Student: A phenylalanine on one strand of the target, a Schlafen AlbA-2 domain-containing protein from bacteria, meets several residues of this antibody Fv.

The target reads: MTKQELQNKLQDMEWEDFEVKLAIGGVPKSVWESVSAFSNTAGGWLIFGIEEKNGIFNIFGVSNPSKIEHEFLNSLNGEKFNIKIRVNSYKYNFDDKIVLAFYIPISKQKPVYFNSLSNSFIRSGSADRRAL

The starting antibody reads: VH: QVQLVQSGAEVKKPGSSVKVSCKASGYSFTSSLISWVRQAPGQGLEYLGYILAYNGKTNYNEKFKGRVTITADKSTSTAYMELSSLRSEDTAVYYCARTPIFSFFDESSEVWGQGTMVTVSS VL: DVVMTQSPLSLPVTLGQPASISCRSSQSLLDSNGITYLNWFQQRPGQSPRRLIYKLSNRDSGVPDRFSGSGSGTDFTLKISRVEAEDVGVYYCMQYFDKNQTFGQGTKLEIK

The predicted pose of the binder on its target:
Amino acid sequence: MTKQELQNKLQDMEWEDFEVKLAIGGVPKSVWESVSAFSNTAGGWLIFGIEEKNGIFNIFGVSNPSKIEHEFLNSLNGEKFNIKIRVNSYKYNFDDKIVLAFYIPISKQKPVYFNSLSNSFIRSGSADRRAL
Amino acid sequence: QVQLVQSGAEVKKPGSSVKVSCKASGYSFTSSLISWVRQAPGQGLEYLGYILAYNGKTNYNEKFKGRVTITADKSTSTAYMELSSLRSEDTAVYYCARTPIFSFFDESSEVWGQGTMVTVSS
Amino acid sequence: DVVMTQSPLSLPVTLGQPASISCRSSQSLLDSNGITYLNWFQQRPGQSPRRLIYKLSNRDSGVPDRFSGSGSGTDFTLKISRVEAEDVGVYYCMQYFDKNQTFGQGTKLEIK
């Protein structure tokens, strides 16, 4: 997916939900809540290297894109979740700042949770909420 | 060409409400943060709140808690600000402003509407 | 609320001379990622406000390079290297570090 295609998808958000994470040094814990929420609701984009503040999105990039990508995908293919979650990864370069994007599809096998059933989440507006 | 056109001037009585519109053209409405700012005659600028057009999430200045409501209509590319329980102190020019929510995709500057004069008098 | 205090409130300047406007915040506007959430606005007589500077020192599109912003976490300066007749108006600083965005009281720039 090209940089322009990503921009168009994010700007035309009527069709897709998204969540941004800073993820400078690693995959933050809140990422797993977002994966659960997207899988349980309607899917959406998870984007690393971006911070939202007061409604404005700022690019910071991730410091080790290959490591973060590997860690994230291995967790989705491993035993982190009650199911294996297959996603494609996308890498974008913005003036030497690398942004990673992953589309998390809706699951046919619900609830999708990590560690325990109480870690089941849904999308409510643009936020992750505990399903129980 | 990014452009914001606001509704016309209004004269209101104390205790009533006013709803100002802000119609956008020349950019993606869903990639916009629409802010509302007012300016009383001879005074400085005062923030009222904003709305994120893509999901409808709002933020309000606590000074106006319960009196201000900001909405957006994607189908018409229009944002609205409603101020209720009007008082004479609410007499001001009301501005809308658009900021791209993805500053790294759009290099365009912040754009302001022409302003809407709201006069509250008995 | 974060209080924004401008000085001077009135600034008469001779054409072609430099001008400097100060803004002080009641708390730091610098986040842990090195971003300073401070903007400058210009309002010419009878016109809507216009953003000049965002994130401390970045000029908006179409803003002449005679305008520059600088500062620290709480003390900020807008400079005009050579004042032109079109620069007459009121200048505001604004913080958006806090959710409740606030403006300074404004500095009226006049040609003397």

How do they meet?

Tutor: That residue is Phe57, which lies against CDR-H3. I mark antibody residues HC or LC, for heavy or light chain, and number them sequentially along each chain; unmarked residues are the target's. Every structure and outcome here is a prediction, not a measurement.

Student: What's the verdict on HC Ser31Thr with HC Phe102Tyr?

Tutor: Unfavorable: weaker predicted binding. HC Ser31 touches Gln11, and HC Phe102 nestles among Leu10, Gln11, Met13, Phe18 and Phe57. A hydroxyl may suit that greasy patch poorly, but the variant cannot be placed reliably, and either swap could be responsible.

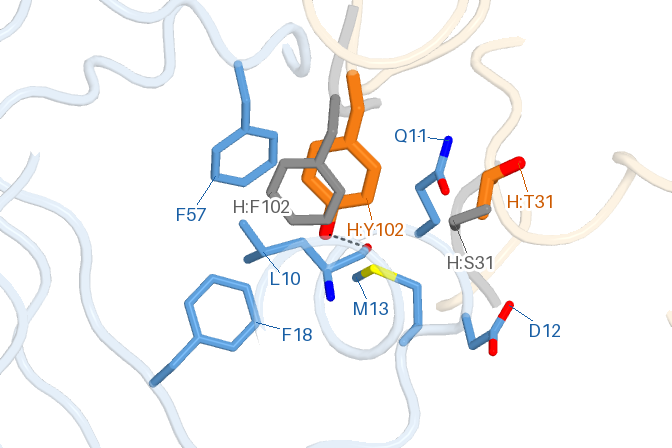
HC Phe102Tyr and HC Ser31Thr, old side chains gray and new orange, near target Gln11, Phe18 and Phe57 in blue. Each close-up shows one of several predicted models, with close polar atoms joined by dashes; the description keeps to bonds found in a majority of the models.

Student: Is HC Ile101Val with HC Ser103Glu stronger or weaker than the start?

Tutor: Stronger, as modelled, so it becomes the current lead. HC Val101 keeps the Met13 and Phe57 packing and the backbone hydrogen bond to Phe57. HC Glu103 loses serine's bond to Phe57 and only grazes Ile56. These contacts don't readily explain the gain.

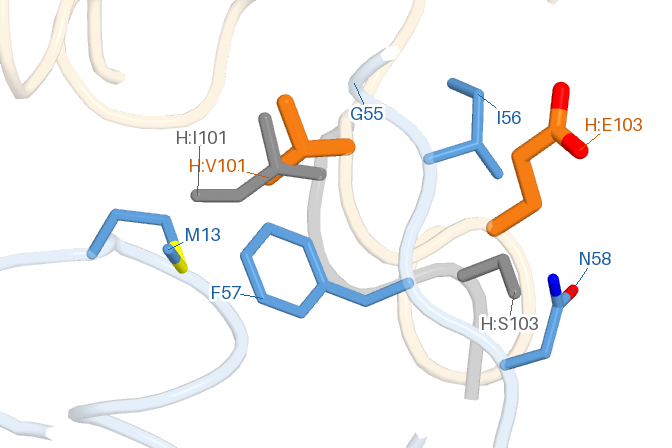
HC Ile101Val and HC Ser103Glu beside Met13, Ile56 and Phe57.

Student: Do HC Ser31Tyr, LC Ile35Trp and LC Lys99Ser improve binding?

Tutor: Yes, a predicted improvement, and all three carry forward. In a shifted pose, HC Tyr31 trades serine's Asp12 contact for packing against Trp15 and Phe18 and hydrogen bonds to the Met13 and Trp15 backbone. Its long ring and hydroxyl plausibly help, though no swap is isolated. LC Trp35 makes lighter contact than isoleucine, and LC Ser99 loses a faint touch on Asn54.

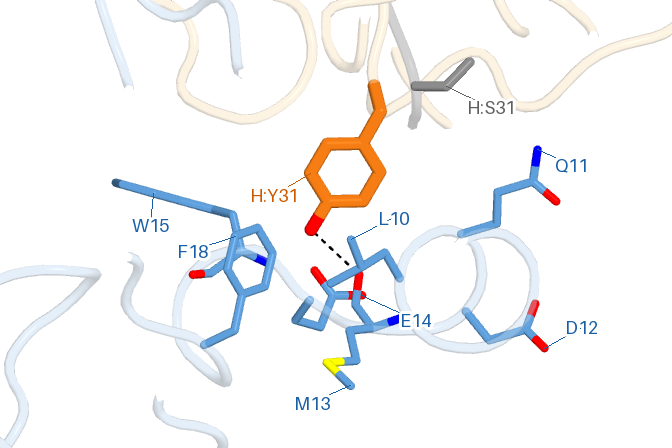
HC Ser31Tyr beside Met13, Trp15 and Phe18.

Student: What's the verdict on HC Glu103Val, HC Phe104Val and LC Tyr37Ile?

Tutor: Unfavorable: far weaker predicted binding, with no dependable pose. In the current lead, HC Glu103 now bonds to Phe57 and Asn58, LC Tyr37 touches Lys53, and HC Phe104 reaches a hydrophobic cluster including Leu10, Phe57, Ile59 and Phe94. Valine may be too small for that cluster.

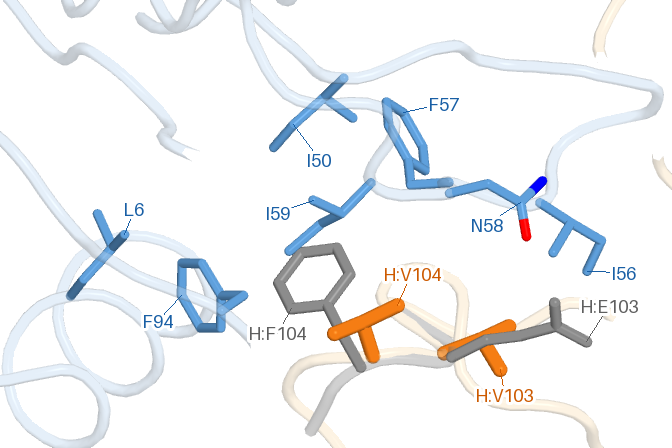
HC Phe104Val and HC Glu103Val near Phe57, Asn58, Ile59 and Phe94.

Student: Is the design with HC Pro100Asn, LC Tyr96Thr and LC Phe97Leu stronger or weaker?

Tutor: Stronger, by prediction, and it takes the lead. The old residues at most brush the target, and the new ones make no lasting contact. A salt bridge appears between LC Asp31 and Lys53, so the benefit may be indirect.

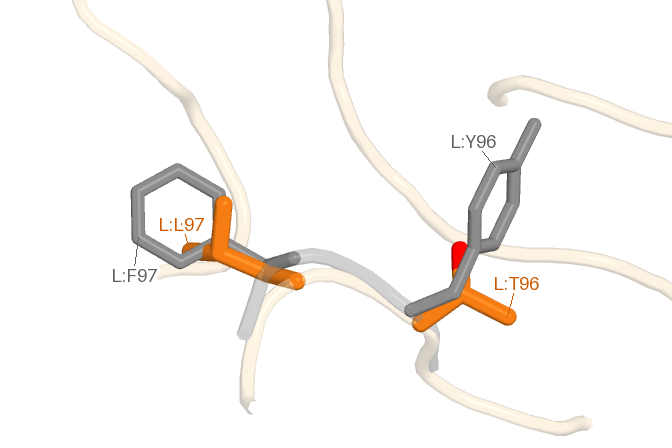
LC Phe97Leu and LC Tyr96Thr, with no target residue close enough to draw.

Student: Are HC Asn55Ile, HC Asp106Gln and LC Asn33His an improvement?

Tutor: No, a predicted regression. HC Ile55 still touches Trp15, and LC His33 keeps the Glu51 bond while leaving Phe60 for Leu22 and Ile24. Neutral HC Gln106 loses the Lys3 salt bridge and the Gln7 bond, which may contribute.

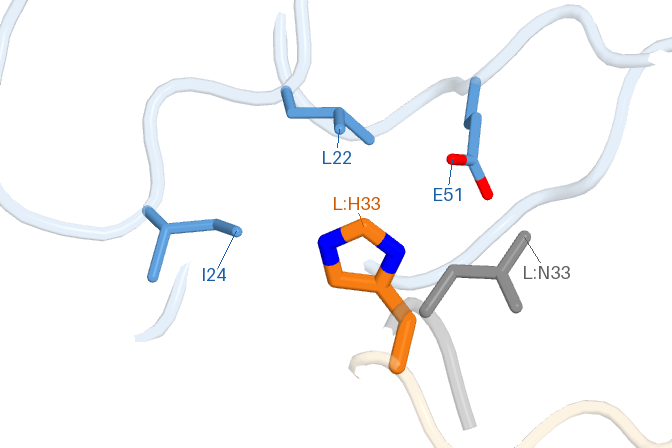
LC Asn33His near Leu22, Ile24 and Glu51, with the old binder overlaid on the new pose.

Student: What's the verdict on HC Leu33Phe with HC Phe102Trp?

Tutor: Favorable: stronger computed binding, so both stay. Their partners are unchanged: Ile56 for HC Phe33, and Leu10, Phe18 and Phe57 for HC Trp102. Larger aromatic side chains may cover these hydrophobic surfaces more fully.

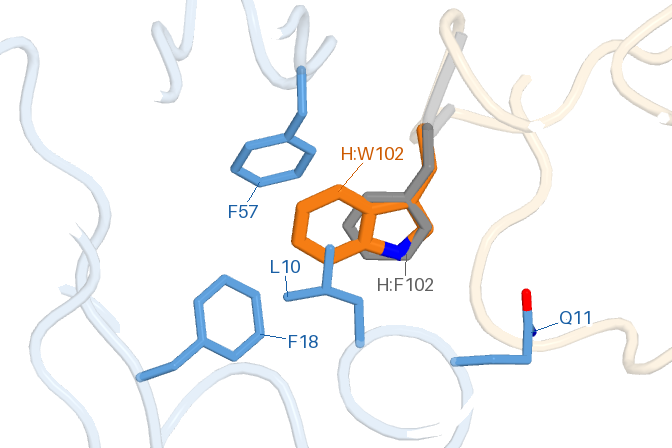
HC Phe102Trp beside Leu10, Phe18 and Phe57.

Student: Stronger or weaker with HC Tyr54Val, HC Phe104Val and HC Phe105Ile?

Tutor: Far weaker, as modelled, and the pose moves. HC Val54 leaves Trp15, Gly55 and Phe57 for Gln11, HC Val104 retains only Ile59, and HC Ile105 loses Gln7 and Leu10. Small branched side chains seemingly lack the rings' reach.

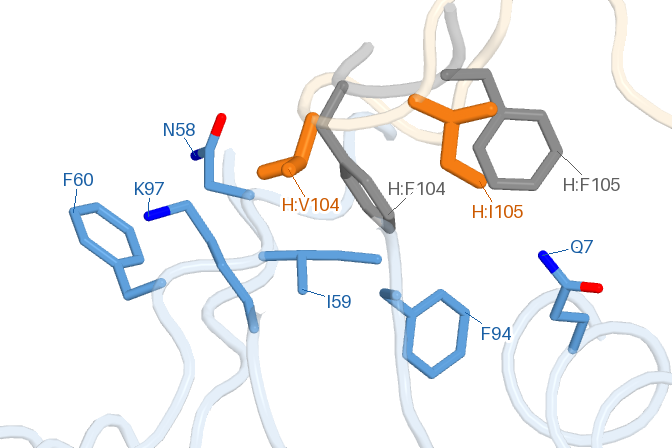
HC Phe104Val and HC Phe105Ile near Gln7, Ile59 and Phe94, with the old binder overlaid on the new pose.

Student: Does HC Phe104Ser with LC Leu97Asp improve things?

Tutor: No, a large predicted regression. The binder shifts, HC Ser104 hydrogen-bonds to Asn58 and Ile59, and LC Asp97 turns a faint Lys53 contact into a salt bridge. These polar gains apparently cannot replace the ring's packing against Leu10, Phe57 and Phe94.

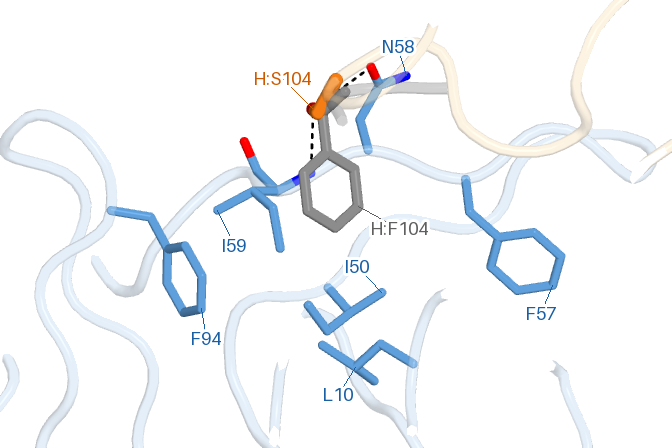
HC Phe104Ser beside Leu10, Phe57, Asn58 and Phe94.

Student: What's the verdict on HC Phe33Asp with LC Asn33Asp?

Tutor: Unfavorable: much weaker expected binding, and the placement is uncertain. One charge replaces a ring resting on hydrophobic Ile56; the other replaces an amide bonded to acidic Glu51. Either could be costly.

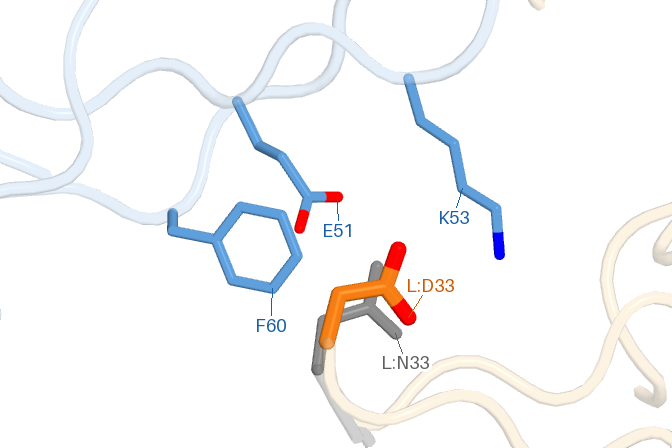
LC Asn33Asp near Glu51, Lys53 and Phe60, with the variant overlaid on the earlier pose.

Student: Do HC Tyr31Phe, HC Val101Thr and HC Phe104Tyr make a stronger binder or a weaker one?

Tutor: A far weaker one, by prediction, in an altered pose. Lacking the hydroxyl, HC Phe31 loses the Met13 and Trp15 bonds. HC Thr101 keeps Phe57 but loses Ile56. HC Tyr104 bonds to Asp95 and leaves Leu10 and Phe57, suggesting that a ring alone is not enough.

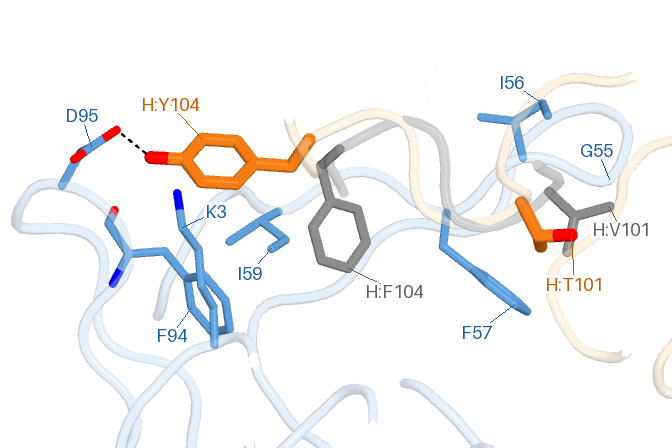
HC Phe104Tyr and HC Val101Thr near Phe57, Phe94 and Asp95.

Student: Are HC Lys57Ser, HC Phe105Thr and LC Asp31Gln an improvement?

Tutor: No, a steep computed regression. Neither residue at HC position 57 holds the target. HC Thr105 keeps Gln7 but loses Leu10, and LC Gln31 gives up the Lys53 salt bridge. Both losses may matter.

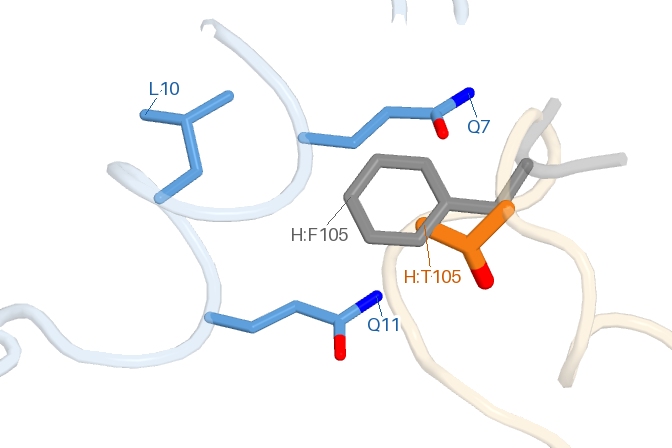
HC Phe105Thr beside Gln7, Leu10 and Gln11.

Student: What's the verdict on HC Phe33Ala, HC Trp102Phe and HC Glu103Val?

Tutor: Unfavorable: far weaker predicted binding, with no trustworthy structure. Shrinking these side chains presumably thins the packing around Ile56 and Phe57, and valine cannot make glutamate's side-chain bond to Asn58.

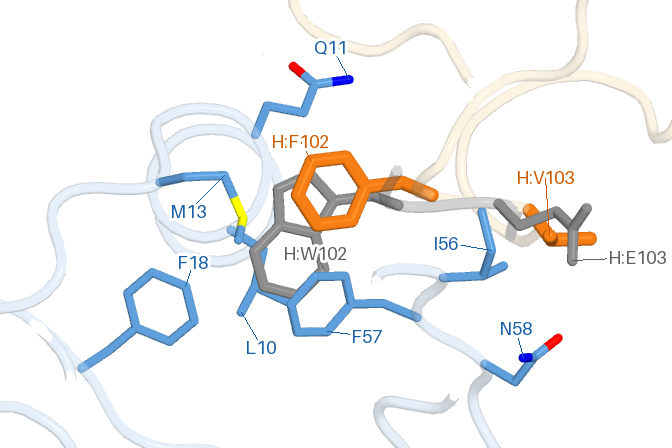
HC Trp102Phe and HC Glu103Val near Phe18, Ile56, Phe57 and Asn58.

Student: Stronger or weaker with HC Asn55Glu and HC Phe105Asn?

Tutor: Much weaker, as computed, and the new contacts are unresolved. In the current lead, HC Asn55 rests against Trp15, and HC Phe105 covers Gln7 and Leu10. A small amide probably suits that helix face poorly, though the added charge could also hurt.

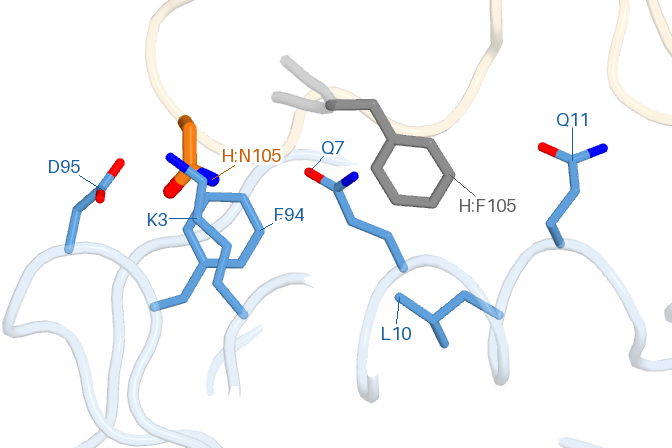
HC Phe105Asn near Gln7 and Leu10, with the variant overlaid on the earlier pose.

Student: Do LC Asn33Asp, LC Trp35Tyr and LC Thr36Tyr improve binding?

Tutor: No; predicted binding is about the same, so the current lead stays. LC Asp33 trades Glu51 and Phe60 for a Lys53 salt bridge, LC Tyr35 loses Phe60, and LC position 36 remains unengaged. Since LC Asn33Asp is tolerated here, HC Phe33Asp looks the likelier cause of that pair's earlier drop.

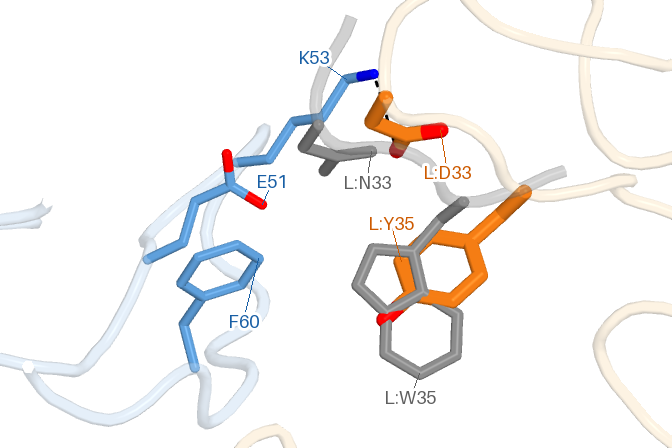
LC Asn33Asp and LC Trp35Tyr near Glu51, Lys53 and Phe60.

Student: Which design is best overall?

Tutor: The one combining HC Ser31Tyr, Leu33Phe, Pro100Asn, Ile101Val, Phe102Trp and Ser103Glu with LC Ile35Trp, Tyr96Thr, Phe97Leu and Lys99Ser. It is predicted to bind far better than the start, with a confidently modelled interface.

Its sequence is: VH: QVQLVQSGAEVKKPGSSVKVSCKASGYSFTYSFISWVRQAPGQGLEYLGYILAYNGKTNYNEKFKGRVTITADKSTSTAYMELSSLRSEDTAVYYCARTNVWEFFDESSEVWGQGTMVTVSS VL: DVVMTQSPLSLPVTLGQPASISCRSSQSLLDSNGWTYLNWFQQRPGQSPRRLIYKLSNRDSGVPDRFSGSGSGTDFTLKISRVEAEDVGVYYCMQTLDSNQTFGQGTKLEIK

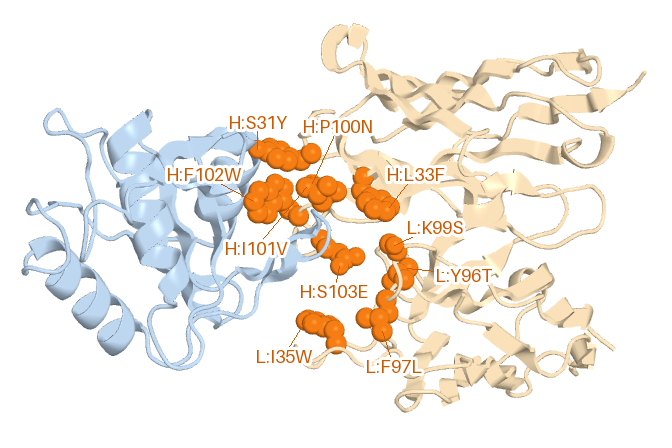
The final complex, target pale blue and binder pale orange, with side chains changed from the start as orange spheres.

Student: So what does this target want?

Tutor: The predictions favor a CDR-H3 that pairs its backbone with Phe57 through HC Val101 and HC Glu103, while HC Trp102, HC Phe104 and HC Phe105 cover the hydrophobic surface around Leu10. They also favor a large hydrophobic residue at HC 33 against Ile56, and tyrosines at HC 31 and HC 54 that both pack and bond to the target's backbone. At the rim, they favor acids at HC 106 and LC 31, facing Lys3 and Lys53, while LC 33 and LC 35 seem more forgiving.

They disfavor shrinking the heavy-chain rings or making them polar, especially HC Phe104: every design replacing it fares far worse. Because the swaps always come in groups, each single-position preference remains an inference.